Target: the metal-sulfur cluster assembly factor from a Thermoprotei archaeon.

Target sequence: MSDLEKRIWDALREIMDPEIGLNIVDAGLVRDIKIEDGKVTVLFRPTSPFCPLMKYFAVMIKKRVEEVEGVKEVKVETVFP

Starting minibinder: MRRDEERDERLEEYREYVYKVLDNFRFFAKVVRKGPPPPGGDPDDDAYDGGISKREILFIIYFILKRIDIRLFRELRQR

A model of the two together, with the target as the first chain:
Amino acid sequence: MSDLEKRIWDALREIMDPEIGLNIVDAGLVRDIKIEDGKVTVLFRPTSPFCPLMKYFAVMIKKRVEEVEGVKEVKVETVFP
Amino acid sequence: MRRDEERDERLEEYREYVYKVLDNFRFFAKVVRKGPPPPGGDPDDDAYDGGISKREILFIIYFILKRIDIRLFRELRQR
Repeated sequence: MSDLEKRIWDALREIMDPEIGLNIVDAGLVRDIKIEDGKVTVLFRPTSPFCPLMKYFAVMIKKRVEEVEGVKEVKVETVFP
Repeated sequence: MRRDEERDERLEEYREYVYKVLDNFRFFAKVVRKGPPPPGGDPDDDAYDGGISKREILFIIYFILKRIDIRLFRELRQR
């Protein structure tokens, strides 16, 4: 795992799911990340397509990952199993 | 094991949870609204970052605060 990838995962672990009481990585809401030349795609896996916090998580993911040094762009893609 | 030690551990865990959730929310509030829409813009463009309306932001705030409140009740009800 690259240093950049590690820092991105650490940034994602700062985001809490208030319903579960775990960060979103440990809660299983992040399936994977893709990194190409500083362009990051986060594959976000909500528990339901009707989750009231979907937009909240999307904003949190995008803005937290954008703060990581070396990240040029962030895209959040919603996936379902 | 002393009762005080168990209660102190639960209170510390609860404080950590609340701190993290509130810190997350402070960050969200800082980044979700950066400025007004451009002149002649759609009124719904109030949701500048991420396409979130003011009404939706209020629902998110309420939902998060409600979860904190429910968890507090659970932690304080020691049986």

All structures and binding outcomes described here were predicted by computation, not measured.

## Trial 1: Ile60→Val

Ile60, in the binder's second helix, rested against target Leu53 and Tyr56. Grafting Ile60→Val onto the starting design, the first template, left its predicted grip about the same, and the substitution was not kept. Valine reached both residues, suggesting that isoleucine's extra carbon added little.

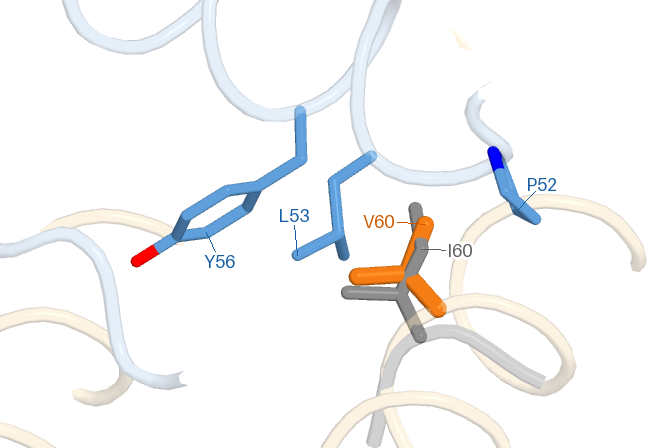
Ile60→Val beside target Pro52, Leu53 and Tyr56, with the old side chain gray, the new one orange and target residues blue. The close-ups each come from a single predicted structure, whose polar contacts are dashed; the text goes by what most predictions agree on, which may be fewer bonds.

## Trial 2: Phe28→Val

Phe28, in the binder's first helix, covered target Tyr56, Val59 and Met60. As a result of Phe28→Val, predicted affinity decreased sharply. The variant could not be placed reliably on the target; valine was probably too short to span this hydrophobic patch.

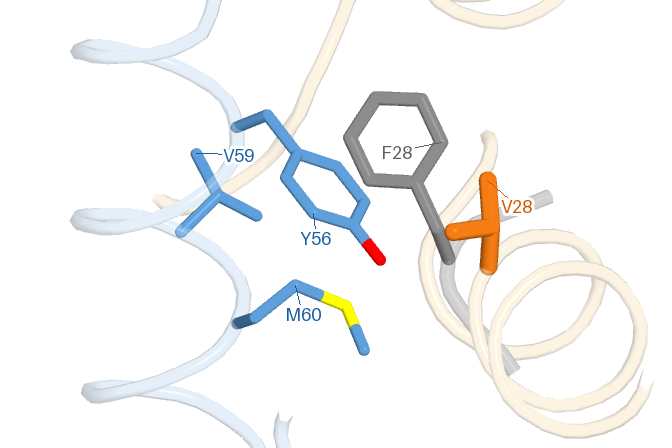
Phe28→Val with target Tyr56, Val59 and Met60.

## Trial 3: Asn24→Asp

The binder's Asn24, also in the first helix, hydrogen-bonded to the target backbone at Glu14 and Met16 and touched Ile15, Met16 and Met60. Where Asn24→Asp was made, modelled affinity slipped. Aspartate kept only the Met16 bond and the Met60 contact. Its carboxylate cannot donate a hydrogen bond as an amide can, which likely cost the link to Glu14.

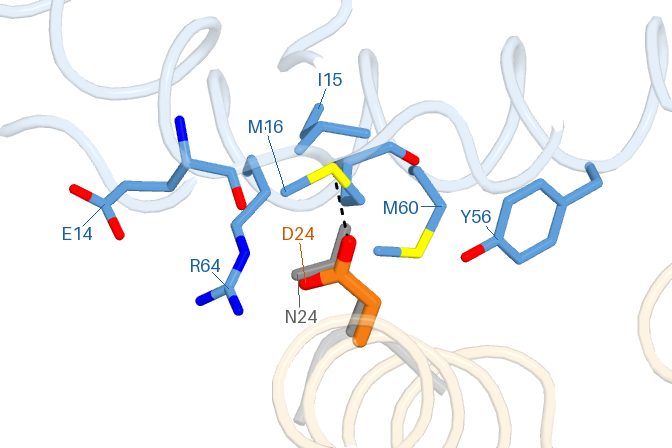
Asn24→Asp among target Glu14, Ile15, Met16 and Met60.

## Trial 4: Asn24→Tyr

Asn24→Tyr exchanged the same backbone-bonding amide for an aromatic ring. Following this substitution, the target was predicted to be bound far worse than by the template. No dependable binding geometry emerged, perhaps because tyrosine was too bulky to sit so near the target's main chain.

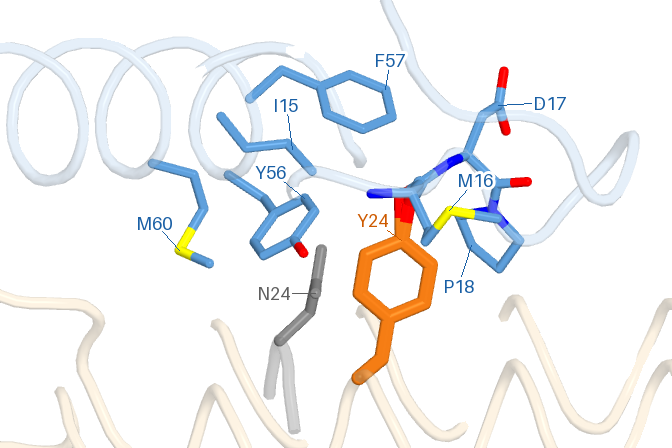
Asn24→Tyr near target Met16, Pro18, Tyr56 and Met60.

## Trial 5: Asp49→Glu and Gly50→Tyr

Asp49, on the binder's first strand, formed a salt bridge with target Lys63, while Gly50 in the adjoining loop only grazed target Val59. Grafting Asp49→Glu and Gly50→Tyr onto the template improved its predicted grip, and both were carried forward.

Tyr50 lay against target Val59, Lys62 and Lys63 and hydrogen-bonded to Lys63. Glu49 found no steady partner, and binder Ile52 left target Val59. The added ring may have outweighed those losses, but this trial could not separate the two substitutions.

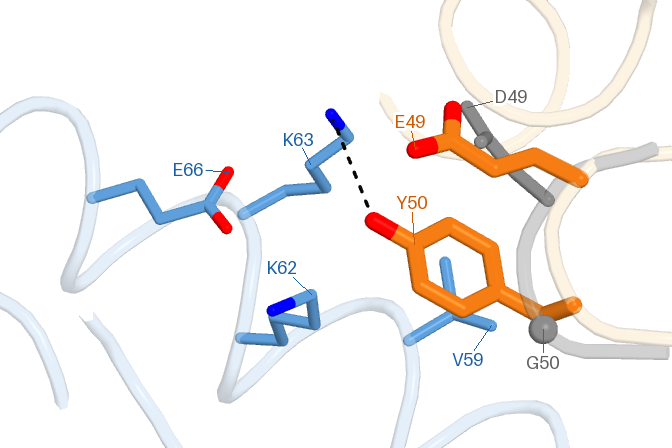
Asp49→Glu and Gly50→Tyr with target Val59, Lys62, Lys63 and Glu66.

## Trial 6: Lys20→Leu

Lys20, in the binder's first helix, leaned on target Met16. After Lys20→Leu, computed affinity held, and the template kept lysine. Leucine made the same contact, so a hydrocarbon stretch seemed sufficient, with or without a charge.

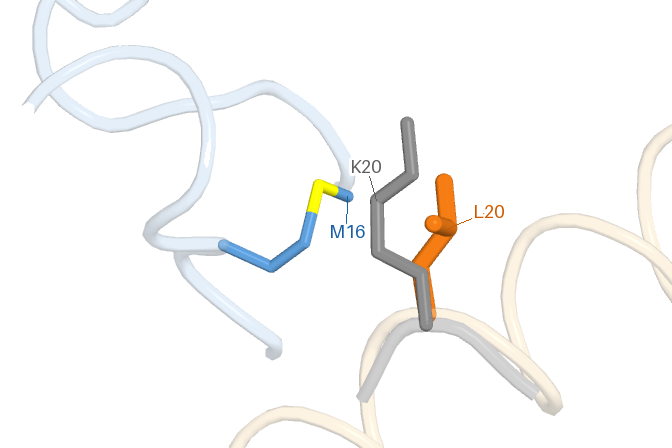
Lys20→Leu next to target Met16.

## Trial 7: Tyr50→His

The binder's Tyr50 touched target Val59, Lys62 and Lys63, hydrogen-bonding to the last. Where Tyr50→His was made, predicted affinity was preserved, and tyrosine stayed in the template. Histidine touched only Val59, suggesting that a ring over this valine mattered more than the lysine contacts.

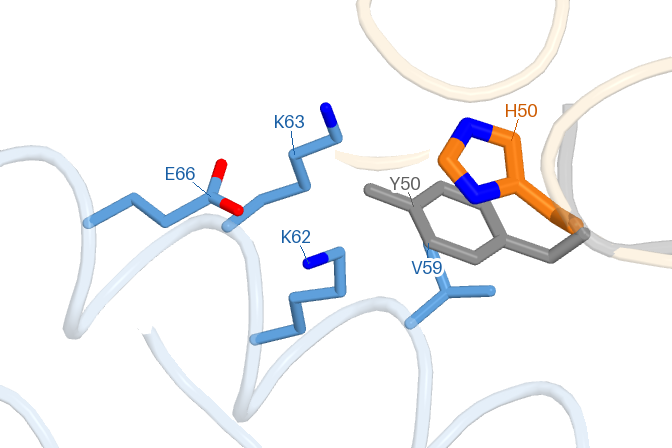
Tyr50→His with target Val59, Lys62, Lys63 and Glu66.

## Trial 8: Phe27→Trp

Phe27, in the binder's first helix, lay along target Met60, Lys63, Arg64 and Glu67. Following Phe27→Trp, the target was predicted to be bound better, and this design became the template. Tryptophan met the same residues, while binder Ile64 shifted from target Tyr56 to Pro18. The larger ring probably covered more of the methionine and of the charged residues' hydrocarbon stems.

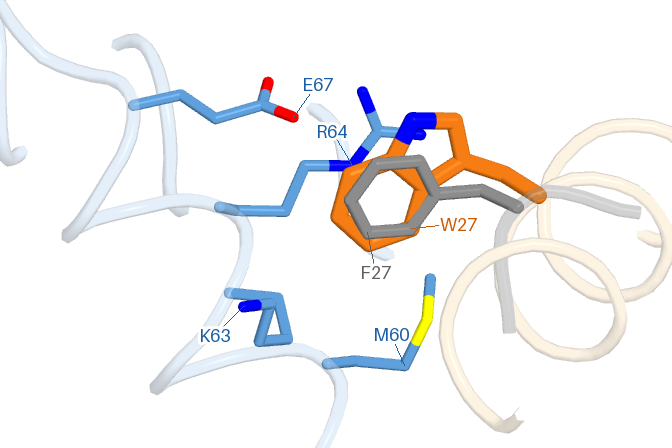
Phe27→Trp against target Met60, Lys63, Arg64 and Glu67.

## Trial 9: Tyr50→Ala

In this template, binder Tyr50 contacted target Val59 and Lys63 and still hydrogen-bonded to the lysine. Grafting on Tyr50→Ala greatly loosened the modelled grip. Alanine made no lasting contact with the target. Since histidine had been tolerated, the likely need was for enough bulk to reach Val59.

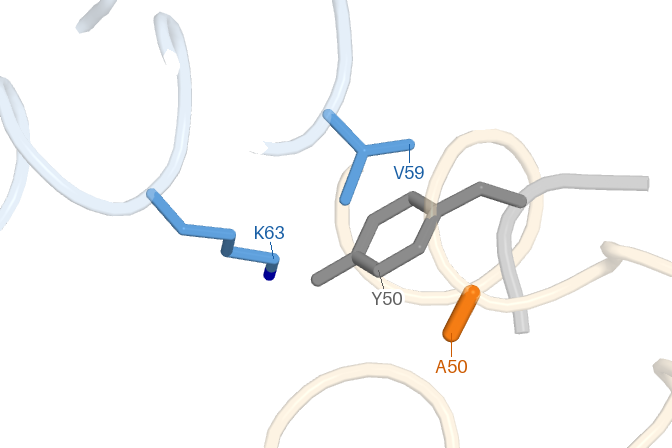
Tyr50→Ala beside target Val59 and Lys63.

## Trial 10: Phe28→His

Phe28→His replaced the binder ring that sat on target Tyr56, Val59 and Met60. As a result, predicted affinity fell steeply. The complex was too uncertain for contacts to be read. Histidine is aromatic but smaller and more polar, so together with valine it suggested that this site needed both size and hydrophobicity.

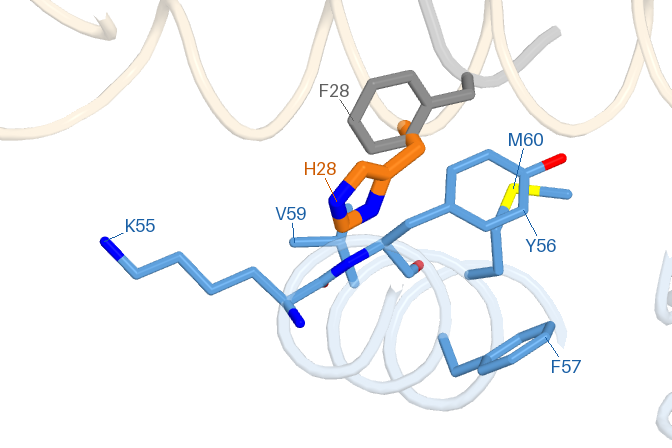
Phe28→His, laid onto the earlier design's pose, with target Tyr56, Val59 and Met60.

## Trial 11: Asn24→Ser and Leu76→Ala

Binder Asn24 bonded to the target backbone at Glu14 and Met16 and touched Met16 and Met60, whereas Leu76, in the binder's second helix, had no steady target contact. Where Asn24→Ser and Leu76→Ala were made together, computed affinity dropped sharply. The binder's placement became uncertain. Serine may have been too short to bridge the backbone groups, although an effect of Leu76→Ala on the binder's fold could not be excluded.

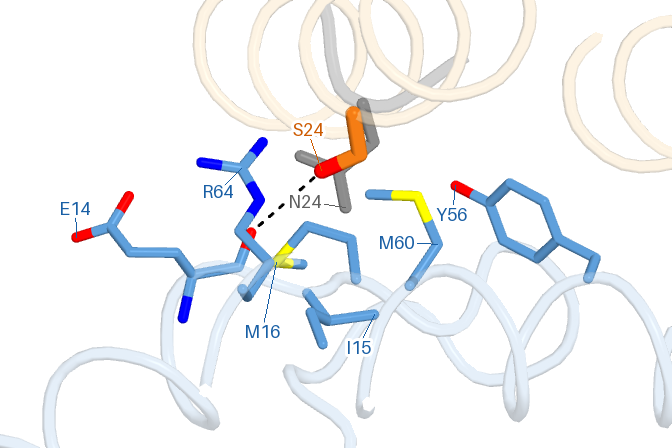
Asn24→Ser among target Glu14, Ile15, Met16 and Met60.

## Trial 12: Tyr17→Asn

Tyr17, in the binder's first helix, touched target Pro18 and Gly21 and hydrogen-bonded to the Pro18 backbone. Following Tyr17→Asn, the target was expected to be bound far worse than by the template. Asparagine instead touched target Met16 and bonded to the Gly21 backbone, and binder Arg67 also lost contact with Pro18. The replacement bond apparently could not make up for losing hold of the proline.

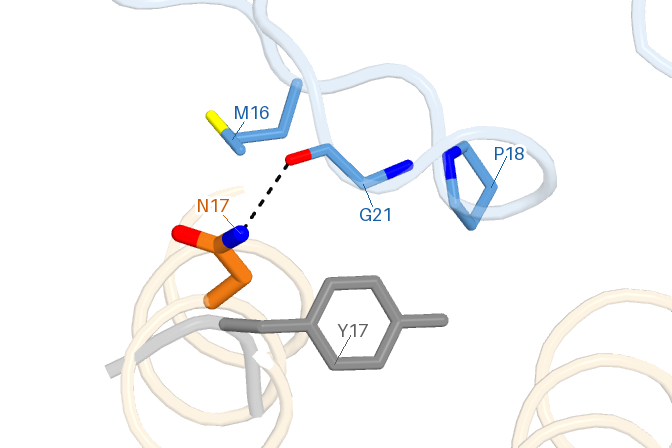
Tyr17→Asn with target Met16, Pro18 and Gly21.

## Trial 13: Phe63→Met

Phe63, in the binder's second helix, sat against target Pro52 and Leu53. Grafting Phe63→Met onto the template loosened its predicted grip. Methionine touched target Phe50 and Leu53, and binder Ile64 regained target Tyr56. A flexible chain probably filled this space less well than a flat, rigid ring.

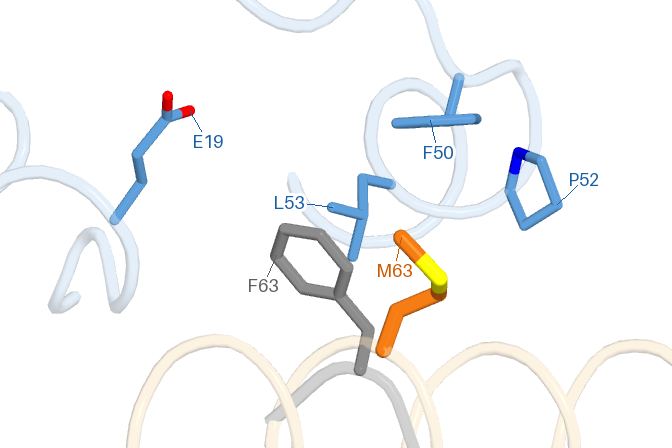
Phe63→Met near target Glu19, Phe50, Pro52 and Leu53.

## Trial 14: Ala47→Tyr

Ala47, on the binder's first strand, had no consistent contact with the target. As a result of Ala47→Tyr, predicted affinity increased, and the substitution joined the template.

Tyrosine made no steady contact either, but the interface shifted elsewhere. The backbone of binder Phe25 hydrogen-bonded to target Tyr56, binder Val32 met target Val59, and binder Glu49 formed a salt bridge with target Lys63. Meanwhile, binder Tyr50, Phe59 and Ile60 lost their packing against target Lys63, Pro52 and Leu53, respectively. The effect was presumably indirect, and the contacts did not reveal its cause.

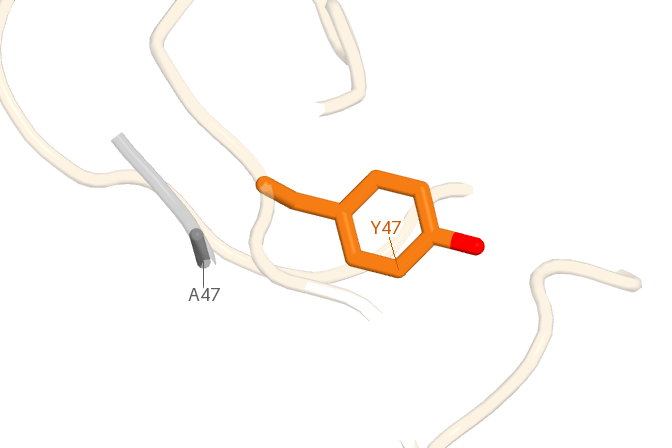
Ala47→Tyr, with no target residue near enough to be drawn.

## Trial 15: Phe63→Leu

Binder Phe63 now reached target Pro18, Glu19, Phe50 and Leu53. Where Phe63→Leu was made, modelled affinity slipped. Leucine touched only target Pro52 and Leu53, and losses elsewhere included the bond from binder Phe25 to target Tyr56. As with methionine, hydrophobicity alone seemed unable to replace the ring.

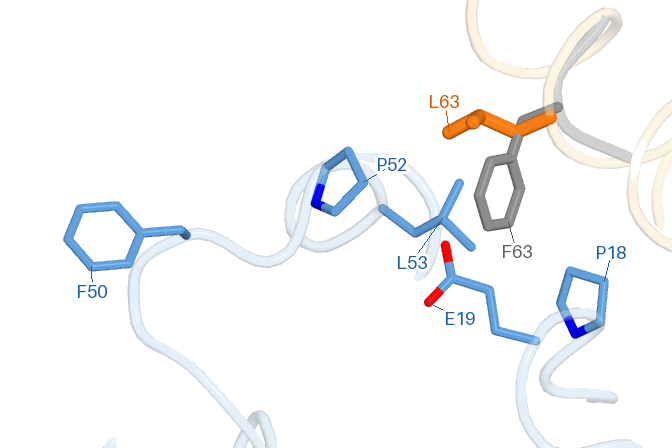
Phe63→Leu with target Pro18, Glu19, Phe50, Pro52 and Leu53.

## Trial 16: Arg67→Gln

Arg67, in the binder's second helix, lay over target Pro18 and Glu19 and hydrogen-bonded to the Glu19 backbone. Following Arg67→Gln, the target was predicted to be bound about as well as by the template, which kept arginine. Glutamine retained the packing, while binder Arg71 took over the backbone bond, possibly compensating for the change.

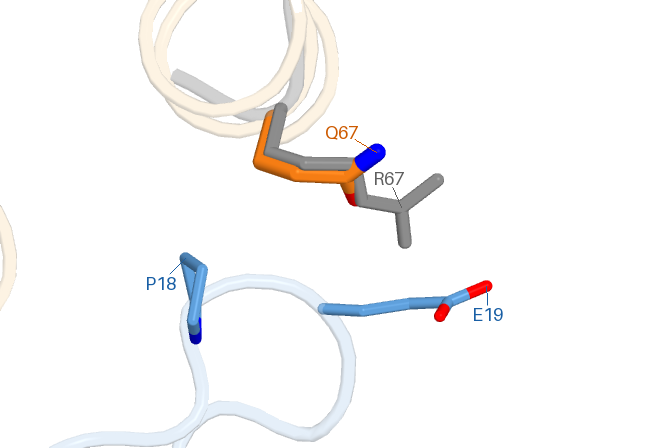
Arg67→Gln beside target Pro18 and Glu19.

## Trial 17: Val32→Thr

Val32, in the loop after the binder's first helix, rested on target Val59. Grafting Val32→Thr onto the template weakened its computed grip. Threonine only brushed Val59, and the second helix's contacts rearranged around target Phe50, Pro52 and Leu53. A hydroxyl in place of a methyl probably suited the nonpolar valine less well.

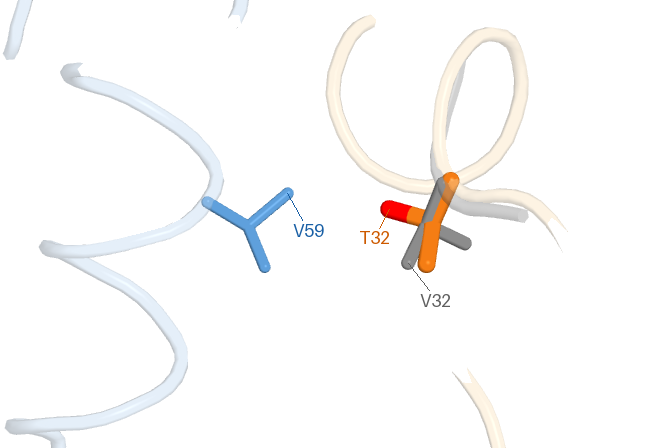
Val32→Thr next to target Val59.

## The resulting design

The best design was the template from trial 14, carrying Phe27→Trp, Ala47→Tyr, Asp49→Glu and Gly50→Tyr. It was predicted to bind far better than the starting design, and its interface was modelled with confidence.

Final sequence: MRRDEERDERLEEYREYVYKVLDNFRWFAKVVRKGPPPPGGDPDDDYYEYGISKREILFIIYFILKRIDIRLFRELRQR

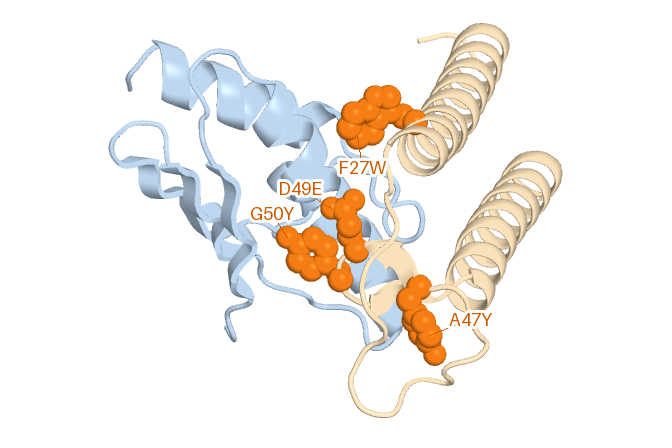
The final complex, with the target pale blue, the binder pale orange and the side chains that differ from the start as orange spheres.

## What this target wants

Against the target helix running through Tyr56, Val59, Met60 and Lys63, the predictions favored broad rings and nonpolar packing. On the binder, that meant phenylalanine at 28, tryptophan over phenylalanine at 27, valine over threonine at 32, and tyrosine or histidine at 50. Tyrosine at 47 also helped, apparently indirectly.

Along the target stretch from Glu14 to Gly21, they favored backbone hydrogen bonds and cover for Pro18. Binder Asn24 supplied a compact amide, and Tyr17 both a ring and a hydrogen bond. Binder Phe63 spanned the gap from this stretch to target Phe50 and Leu53. Binder positions 20, 60 and 67 were more forgiving, accepting leucine, valine and glutamine, respectively, without gain.

The predictions argued most strongly against smaller or more polar replacements at binder positions 17 and 28, alanine at 50 and a bulky ring at 24. They also disfavored aspartate at 24 and non-aromatic side chains at 63. Serine at 24 remained suspect, having been tried only alongside another substitution.